The target, a DUF3006 domain-containing protein from Bacilli, poses a mixed chemical problem. Its exposed strands set acidic and basic side chains right beside aromatic and aliphatic ones, so a partner has to cover greasy surface without stranding a charge. The binder is a 120-residue nanobody. Structures and binding effects alike are computational predictions here, and none has been measured.

Target sequence: MKGVLDRFESQQKAVILIEEIQKEWVVPRSILPEGSSKNTWFTIEEQGDTFKIKGIDEKLTKEKAQSSAALLKKLRAKNTGSKFKRKSD

Starting nanobody: EVQLVESGGGLVQPGGSLRLSCTTSTSFFRRSTMGWYRQAPGKQRELVASITTGGSTNYADSMKGRFTISRDNARNTVFLEMNNLTTEDTAVYYCNALDYISGGFGFSYWGQGTQVTVSS

Structure prediction before any mutation:
Amino acid sequence: MKGVLDRFESQQKAVILIEEIQKEWVVPRSILPEGSSKNTWFTIEEQGDTFKIKGIDEKLTKEKAQSSAALLKKLRAKNTGSKFKRKSD
Amino acid sequence: EVQLVESGGGLVQPGGSLRLSCTTSTSFFRRSTMGWYRQAPGKQRELVASITTGGSTNYADSMKGRFTISRDNARNTVFLEMNNLTTEDTAVYYCNALDYISGGFGFSYWGQGTQVTVSS
């Protein structure tokens, strides 16, 4: 399954969104693969009650780079129907 | 089962103050970093403030100086004290818990939100 690095937390933590299971997985920043940044996509393996980052999905990261804001907009739009405009990009 | 219950929202005049509360389970609360986020219609959910189990705080730059996050471990409650409110602070405010289970791993959970409306 796939996950995306959504944000960093102040305690050297990162939050990964795993849409397939609708969970926000919290991990130490130290386990993130080298080259990880906000909006990096990972291949994630489910192992019983836990998860493992297999690596960066570089192809998916590049494909999603222009549409990362659109994905977040879709996730937020589940709560309300308000429209949104981008001025630049 | 994890439940976060927000309260204290409502209607307040510009320049006014409001205190939000969020309560959760005992075992869950003591191991969690707690936070407040807000979302106005058509906008992204944004961090307002967070507080670690040890009491270290983090504030979004735009909230710094007006809002204060605190926690009461005896009552499993996190608070957000909001001062000098403006109409731009109108939003649904969400409680968030970062529940650390082991080795720095865990999950993030959200409350249902409480409405804050700043209007004359």
């Amino acid at each position: 399954m796939k996950g995306v690095l959504d944000r960093f937390e102040s305690q050297q933590k990162a939050v990964i969104l795993i849409e397939e299971i609708q969970k926000e997985w919290v991990v130490p920043r130290s386990i993130l693969p080298e080259g990880s940044s906000k909006n990096t996509w990972f291949t994630i393996e489910e192992q019983g009650d836990t998860f493992k980052i297999k690596g960066i999905d570089e192809k998916l990261t590049k494909e999603k780079a222009q549409s990362s804001a659109a994905l977040l907009k879709k996730l937020r739009a589940k709560n309300t129907g308000s429209k949104f405009k981008r001025k630049s990009d | 089962e994890v439940q976060l219950v927000e309260s204290g929202g409502g209607l307040v005049q510009p320049g006014g103050s409001l205190r939000l509360s969020c309560t959760t389970s005992t075992s869950f609360f003591r191991r969690s970093t707690m936070g407040w986020y807000r979302q106005a219609p058509g906008k992204q959910r944004e961090l307002v403030a967070s507080i670690t189990t040890g009491g270290s705080t983090n504030y979004a730059d735009s909230m710094k100086g007006r809002f204060t996050i605190s926690r009461d471990n005896a009552r499993n409650t996190v608070f957000l004290e909001m001062n000098n409110l403006t109409t731009e602070d109108t939003a649904v405010y969400y409680c968030n818990a970062l529940d650390y289970i082991s080795g720095g791993f865990g999950f993030s959970y959200w409350g249902q939100g409480t409405q804050v409306t700043v209007s004359s």

Numbering runs sequentially along each chain, not by an antibody scheme. At the outset, CDR3 makes most of the contacts, running alongside the target strand that carries Glu24, Trp25 and Val26. The binder's framework adds hydrogen bonds from Tyr37 to target Glu9 and from Trp110 to target Glu24.

## Step 1: N96K/Y100R

In CDR3, Asn96 grazes target Arg7 and Tyr100 packs against target Lys13. Making both basic is expected to hurt badly, and the starting design remains the running best. No reliable pose emerges. Each replacement puts a positive charge near an existing one, so repulsion is plausible at either site.

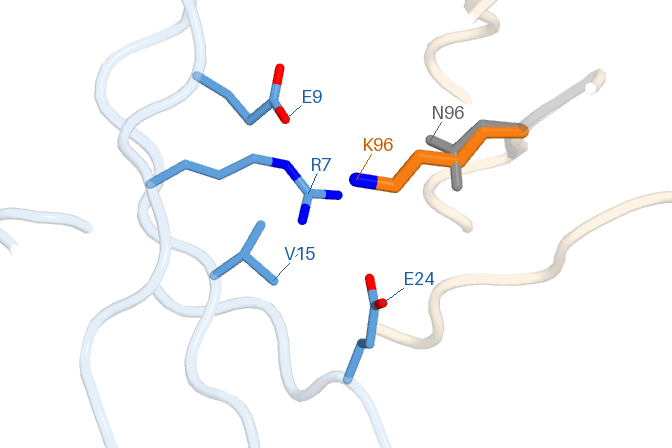
N96K laid onto the earlier pose near target Arg7, Glu9 and Glu24, with the old side chain gray, the new one orange and target residues blue. These views use one predicted model apiece and draw its polar contacts as dashes; the text follows the consensus of the predictions, so the two can differ.

## Step 2: G106L/S108K

These CDR3 residues pair with the target strand backbone to backbone, Gly106 with Val26 and Ser108 with Glu24. Ser108 also packs against Glu24 and makes a further hydrogen bond to it. The predicted effect is strongly negative, and both replacements are dropped. The complex cannot be placed with confidence. A leucine where glycine had no side chain might crowd the paired strands, but this step cannot separate the two changes.

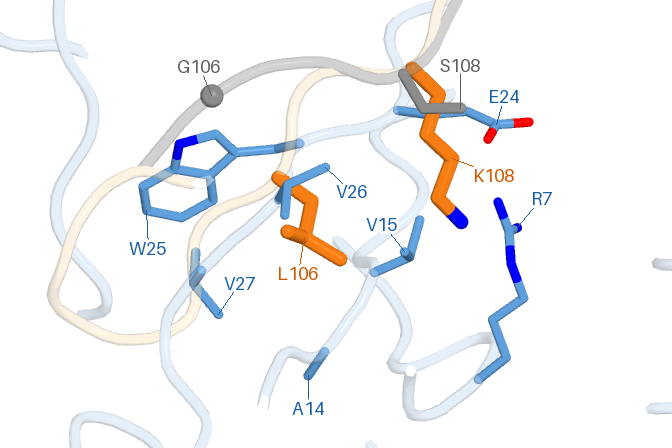
G106L/S108K laid onto the earlier pose beside target Glu24, Trp25 and Val26.

## Step 3: N96D/F107W

Binder Asn96 lies at the fringe of target Arg7, while Phe107, in CDR3, rests on target Lys23, Trp25 and Phe51. The pair is predicted to be deleterious and is not kept. There is no dependable pose to inspect. Aspartate should suit a neighboring arginine, which casts some suspicion on the bulkier indole.

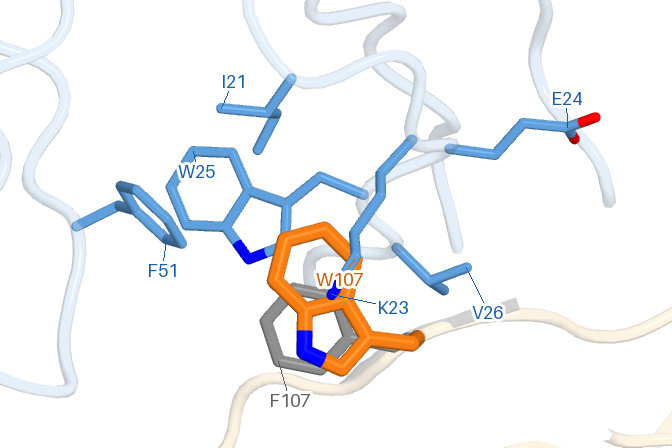
F107W among target Ile21, Lys23, Trp25 and Phe51.

## Step 4: G104L/F105M

Within CDR3, Gly104 only skims target Lys13 and Val26 through Pro28, and Phe105 covers target Trp25, Val27, Pro28 and Ile31. This change is expected to help, and it becomes the running best.

The pose shifts. Leu104 now packs on Pro28, and Met105 keeps Trp25 and Val27. Binder Leu98, Ser102 and Phe107 pick up target Val26, Thr50 and Ile21, respectively. Binder Tyr100 stops packing on Lys13, and Ser108 retains only its backbone bond to Glu24. Perhaps two aliphatic side chains let the loop settle better than one rigid ring does, though neither can be credited alone.

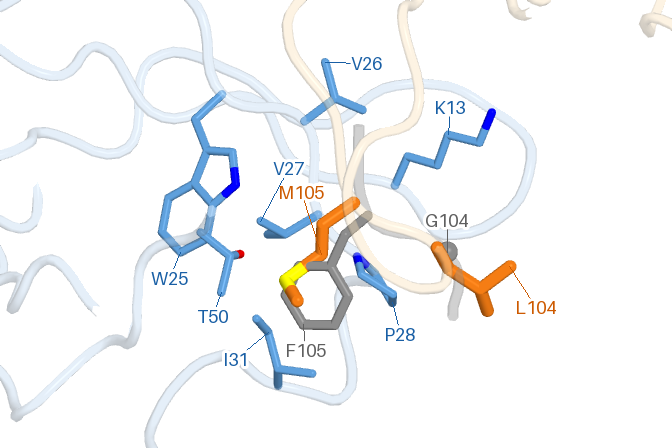
G104L/F105M against target Trp25, Val27, Pro28 and Ile31.

## Step 5: M105P

The binder's new Met105 lies on target Trp25 and Val27. Proline here is expected to hurt, so methionine stays. The variant has no trustworthy pose. Proline probably lacks the reach for this patch, and it constrains the backbone just before the strand pairing begins.

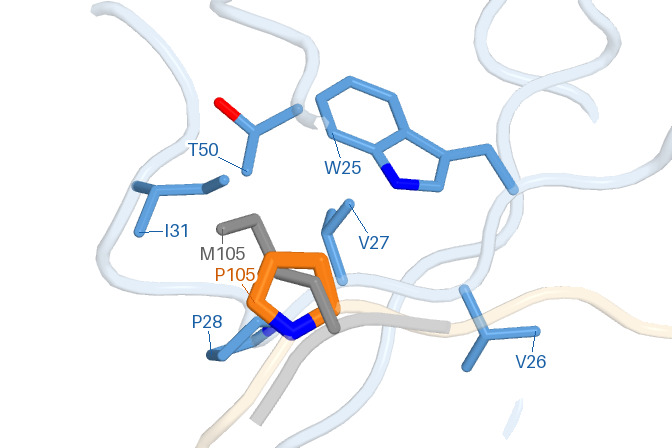
M105P near target Trp25, Val27 and Pro28.

## Step 6: F107L/S108D

Binder Phe107 now sits among target Ile21, Lys23, Trp25 and Phe51, and Ser108 holds the backbone of target Glu24. The replacements are predicted to be severely deleterious and are discarded. With no credible pose, I can only suggest that leucine underfills the aromatic site, that aspartate is repelled by Glu24, or both.

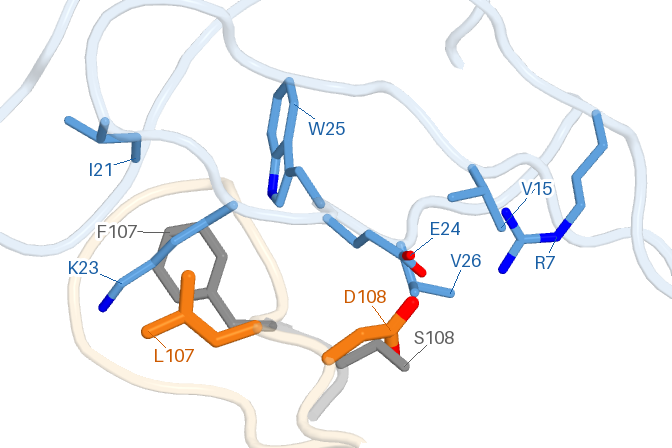
F107L/S108D laid onto the earlier pose beside target Ile21, Lys23, Glu24 and Trp25.

## Step 7: Y100R/F107P

In the running best, Tyr100 hydrogen-bonds to target Lys13, and Phe107 occupies the patch around target Trp25. The predicted effect is large and negative, leaving the step 4 design in place. No convincing complex forms in the model. Arginine again faces a lysine, while proline removes the aromatic ring and may distort the paired backbone.

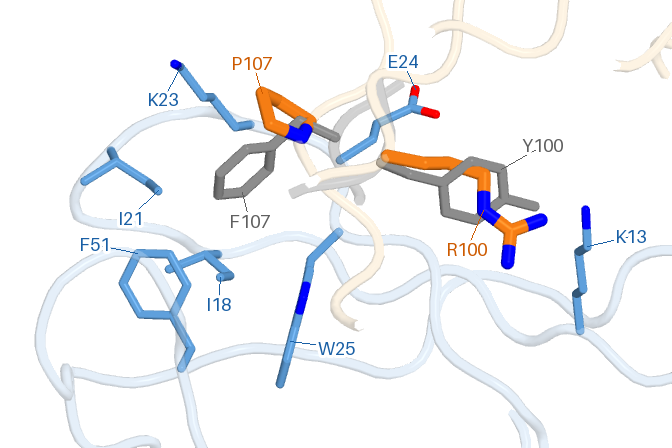
Y100R/F107P laid onto the earlier pose near target Lys13, Ile21, Trp25 and Phe51.

## Step 8: D99E/S108K

Asp99, in CDR3, has no persistent contact with the target, and Ser108 makes its backbone bond to target Glu24. The combination is predicted to be beneficial and takes over as the running best.

In a shifted pose, Lys108 keeps that bond, packs on target Val26 and forms a salt bridge with target Glu9, although it also approaches the like-charged Arg7. Glu99 still has no steady partner. The lysine offers the visible explanation, but it is not isolated. Its acceptance here points to G106L as the likelier trouble in step 2, allowing for the different background.

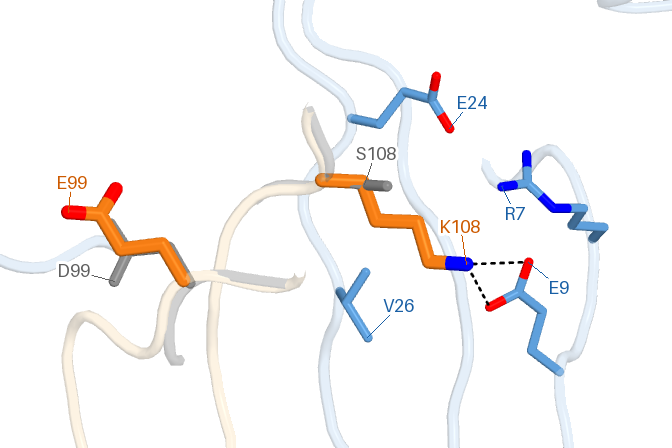
D99E/S108K, with the old binder laid onto the new pose, near target Arg7, Glu9, Glu24 and Val26.

## Step 9: L98I

Leu98, in CDR3, packs against target Val26. Its isomer is predicted to be neutral, and leucine is retained. Ile98 makes the same contact, and binder Tyr100 picks up a hydrogen bond to target Lys13. Either branching pattern seems able to cover the valine.

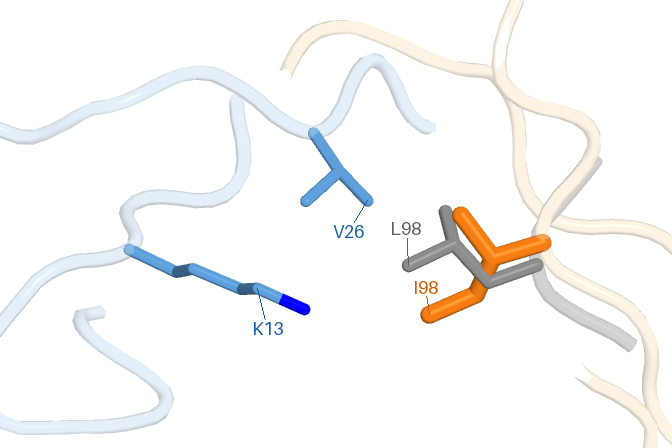
L98I beside target Val26 and Lys13.

## Step 10: L104G/K108S

Two binder positions revert: Leu104, which touches target Pro28, and Lys108, which engages target Glu9, Glu24 and Val26. The predicted effect is negligible, and the running best is unchanged.

The pose shifts, the Gly104 backbone bonds to target Lys13, and Ser108 keeps only the backbone pairing with Glu24. Losing the salt bridge may be offset by the new bond and by relief from Arg7. This cautions against crediting Leu104 or Lys108 for the earlier gains, since Met105 and Glu99 are both still present.

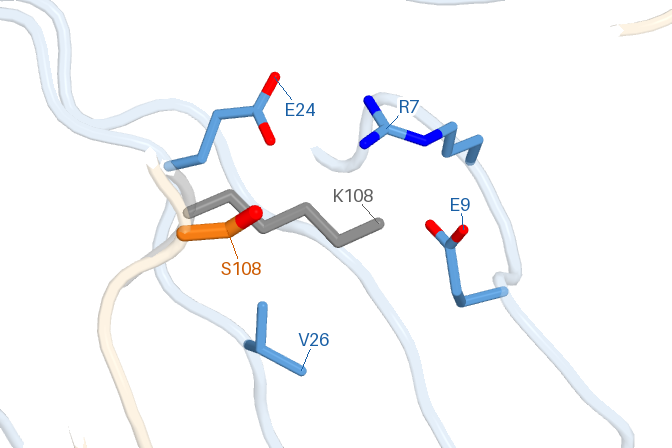
K108S near target Arg7, Glu9, Glu24 and Val26.

## Step 11: S102R/F107Y

Ser102, in CDR3, packs on target Thr50, and Phe107 on target Ile21, Lys23, Trp25 and Phe51. This pair is expected to hurt substantially and is set aside. Arg102 hardly reaches Thr50, and Tyr107 loses Ile21 while holding its other partners. The hydroxyl may fit poorly in this largely nonpolar site, and arginine may add its own penalty.

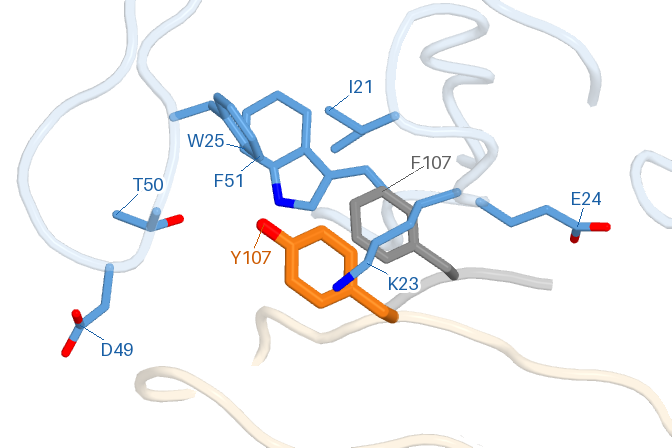
F107Y among target Ile21, Lys23, Trp25 and Phe51.

## Step 12: L98K/Y109E

Binder Leu98 covers target Val26, and Tyr109, at the end of CDR3, hydrogen-bonds to target Lys23. Charging both has a sharply negative predicted effect, so neither replacement goes forward. The pose is too uncertain to read. Glutamate could in principle pair with Lys23, but losing the ring, or pressing a lysine against valine, may cost more.

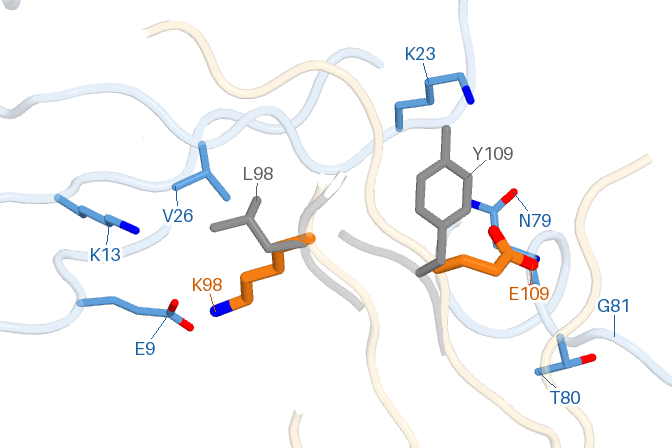
L98K/Y109E laid onto the earlier pose near target Lys13, Lys23 and Val26.

## Step 13: I101T/G106D

Ile101, in CDR3, packs on target Phe51, and Gly106 bonds to the backbone of target Val26. The variant is predicted to be highly deleterious, and the step 8 design stands. No firm pose is obtained. Threonine offers less nonpolar surface, and, as in step 2, a side chain at 106 may obstruct the strand pairing.

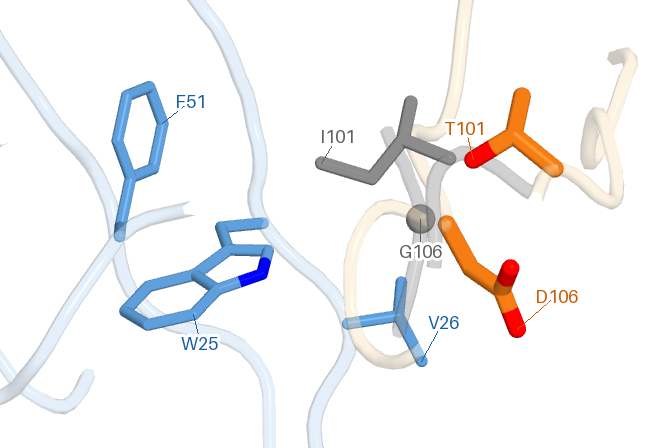
I101T/G106D near target Trp25, Val26 and Phe51.

## Step 14: L104F/F107Y

Binder Leu104 rests on target Pro28, and Phe107 spans the site from target Ile21 to Phe51. These replacements are expected to hurt and are not adopted. The pose moves, leaving Phe104 only brushing target Lys13, Val26 and Pro28. Tyr107 again misses Ile21, which strengthens the case against its hydroxyl without proving it.

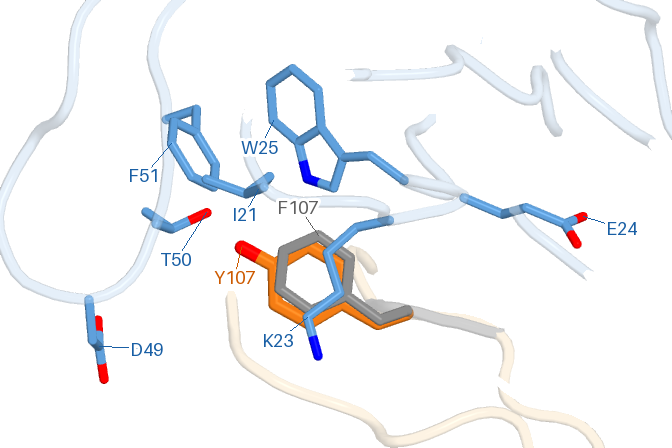
F107Y with target Ile21, Lys23, Trp25 and Phe51.

## Step 15: T33D

Thr33, in CDR1, makes no lasting contact with the target. With aspartate the predicted effect is positive, giving a new running best. Asp33 just reaches target Lys13, and binder Trp110 gains a backbone-to-backbone bond with target Gly81. This single replacement earns the credit. Attraction to the lysine is a reasonable inference, though so light a contact does not fully explain the gain.

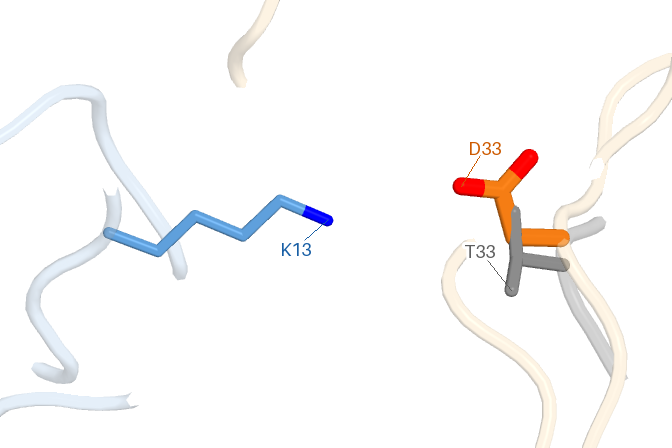
T33D near target Lys13.

## Step 16: S102G/Y109F

Binder Ser102 now only grazes target Thr50, and Tyr109 packs on target Phe84. Trimming both is predicted to be neutral, so the running best holds. Gly102 has no steady contact, Phe109 stays on Phe84, and binder Asp33 forms a salt bridge with target Lys13. Neither hydroxyl appears necessary.

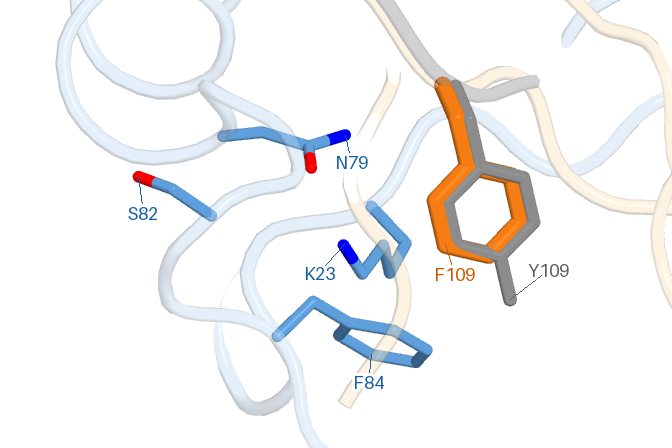
Y109F near target Lys23, Asn79, Ser82 and Phe84.

## What this target wants

The best design overall comes from step 15 and carries T33D/D99E/G104L/F105M/S108K. Its predicted binding is far better than that of the starting nanobody, with moderate confidence in the interface.

Final nanobody: EVQLVESGGGLVQPGGSLRLSCTTSTSFFRRSDMGWYRQAPGKQRELVASITTGGSTNYADSMKGRFTISRDNARNTVFLEMNNLTTEDTAVYYCNALEYISGLMGFKYWGQGTQVTVSS

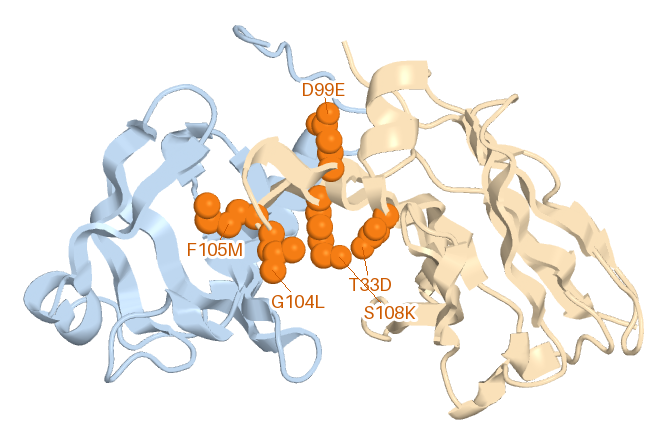
The whole final complex, with the target pale blue, the binder pale orange and side chains that differ from the start as orange spheres.

The predictions favor a CDR3 that pairs its backbone with target Glu24 and Val26 through binder positions 108 and 106. They favor glycine at 106 and phenylalanine at 107, against target Ile21, Lys23, Trp25 and Phe51. Every variant altering either fares worse, though each carries a second replacement. Methionine suits 105, over target Trp25 and Val27, and leucine or isoleucine suits 98, over Val26. Binder positions 104 and 108 have more latitude, accepting leucine with lysine or glycine with serine.

Around this core, the models favor an acid at binder position 33 and tyrosine at 100, both near target Lys13, and an aromatic ring at 109 against target Phe84. In the final pose, binder Glu99 and Glu1 also form salt bridges with target Arg86 and Lys83, respectively. On the same predicted evidence, avoid proline at 105 or 107, and be wary of positive charge at 96, 98, 100 or 102 and of an acid at 108.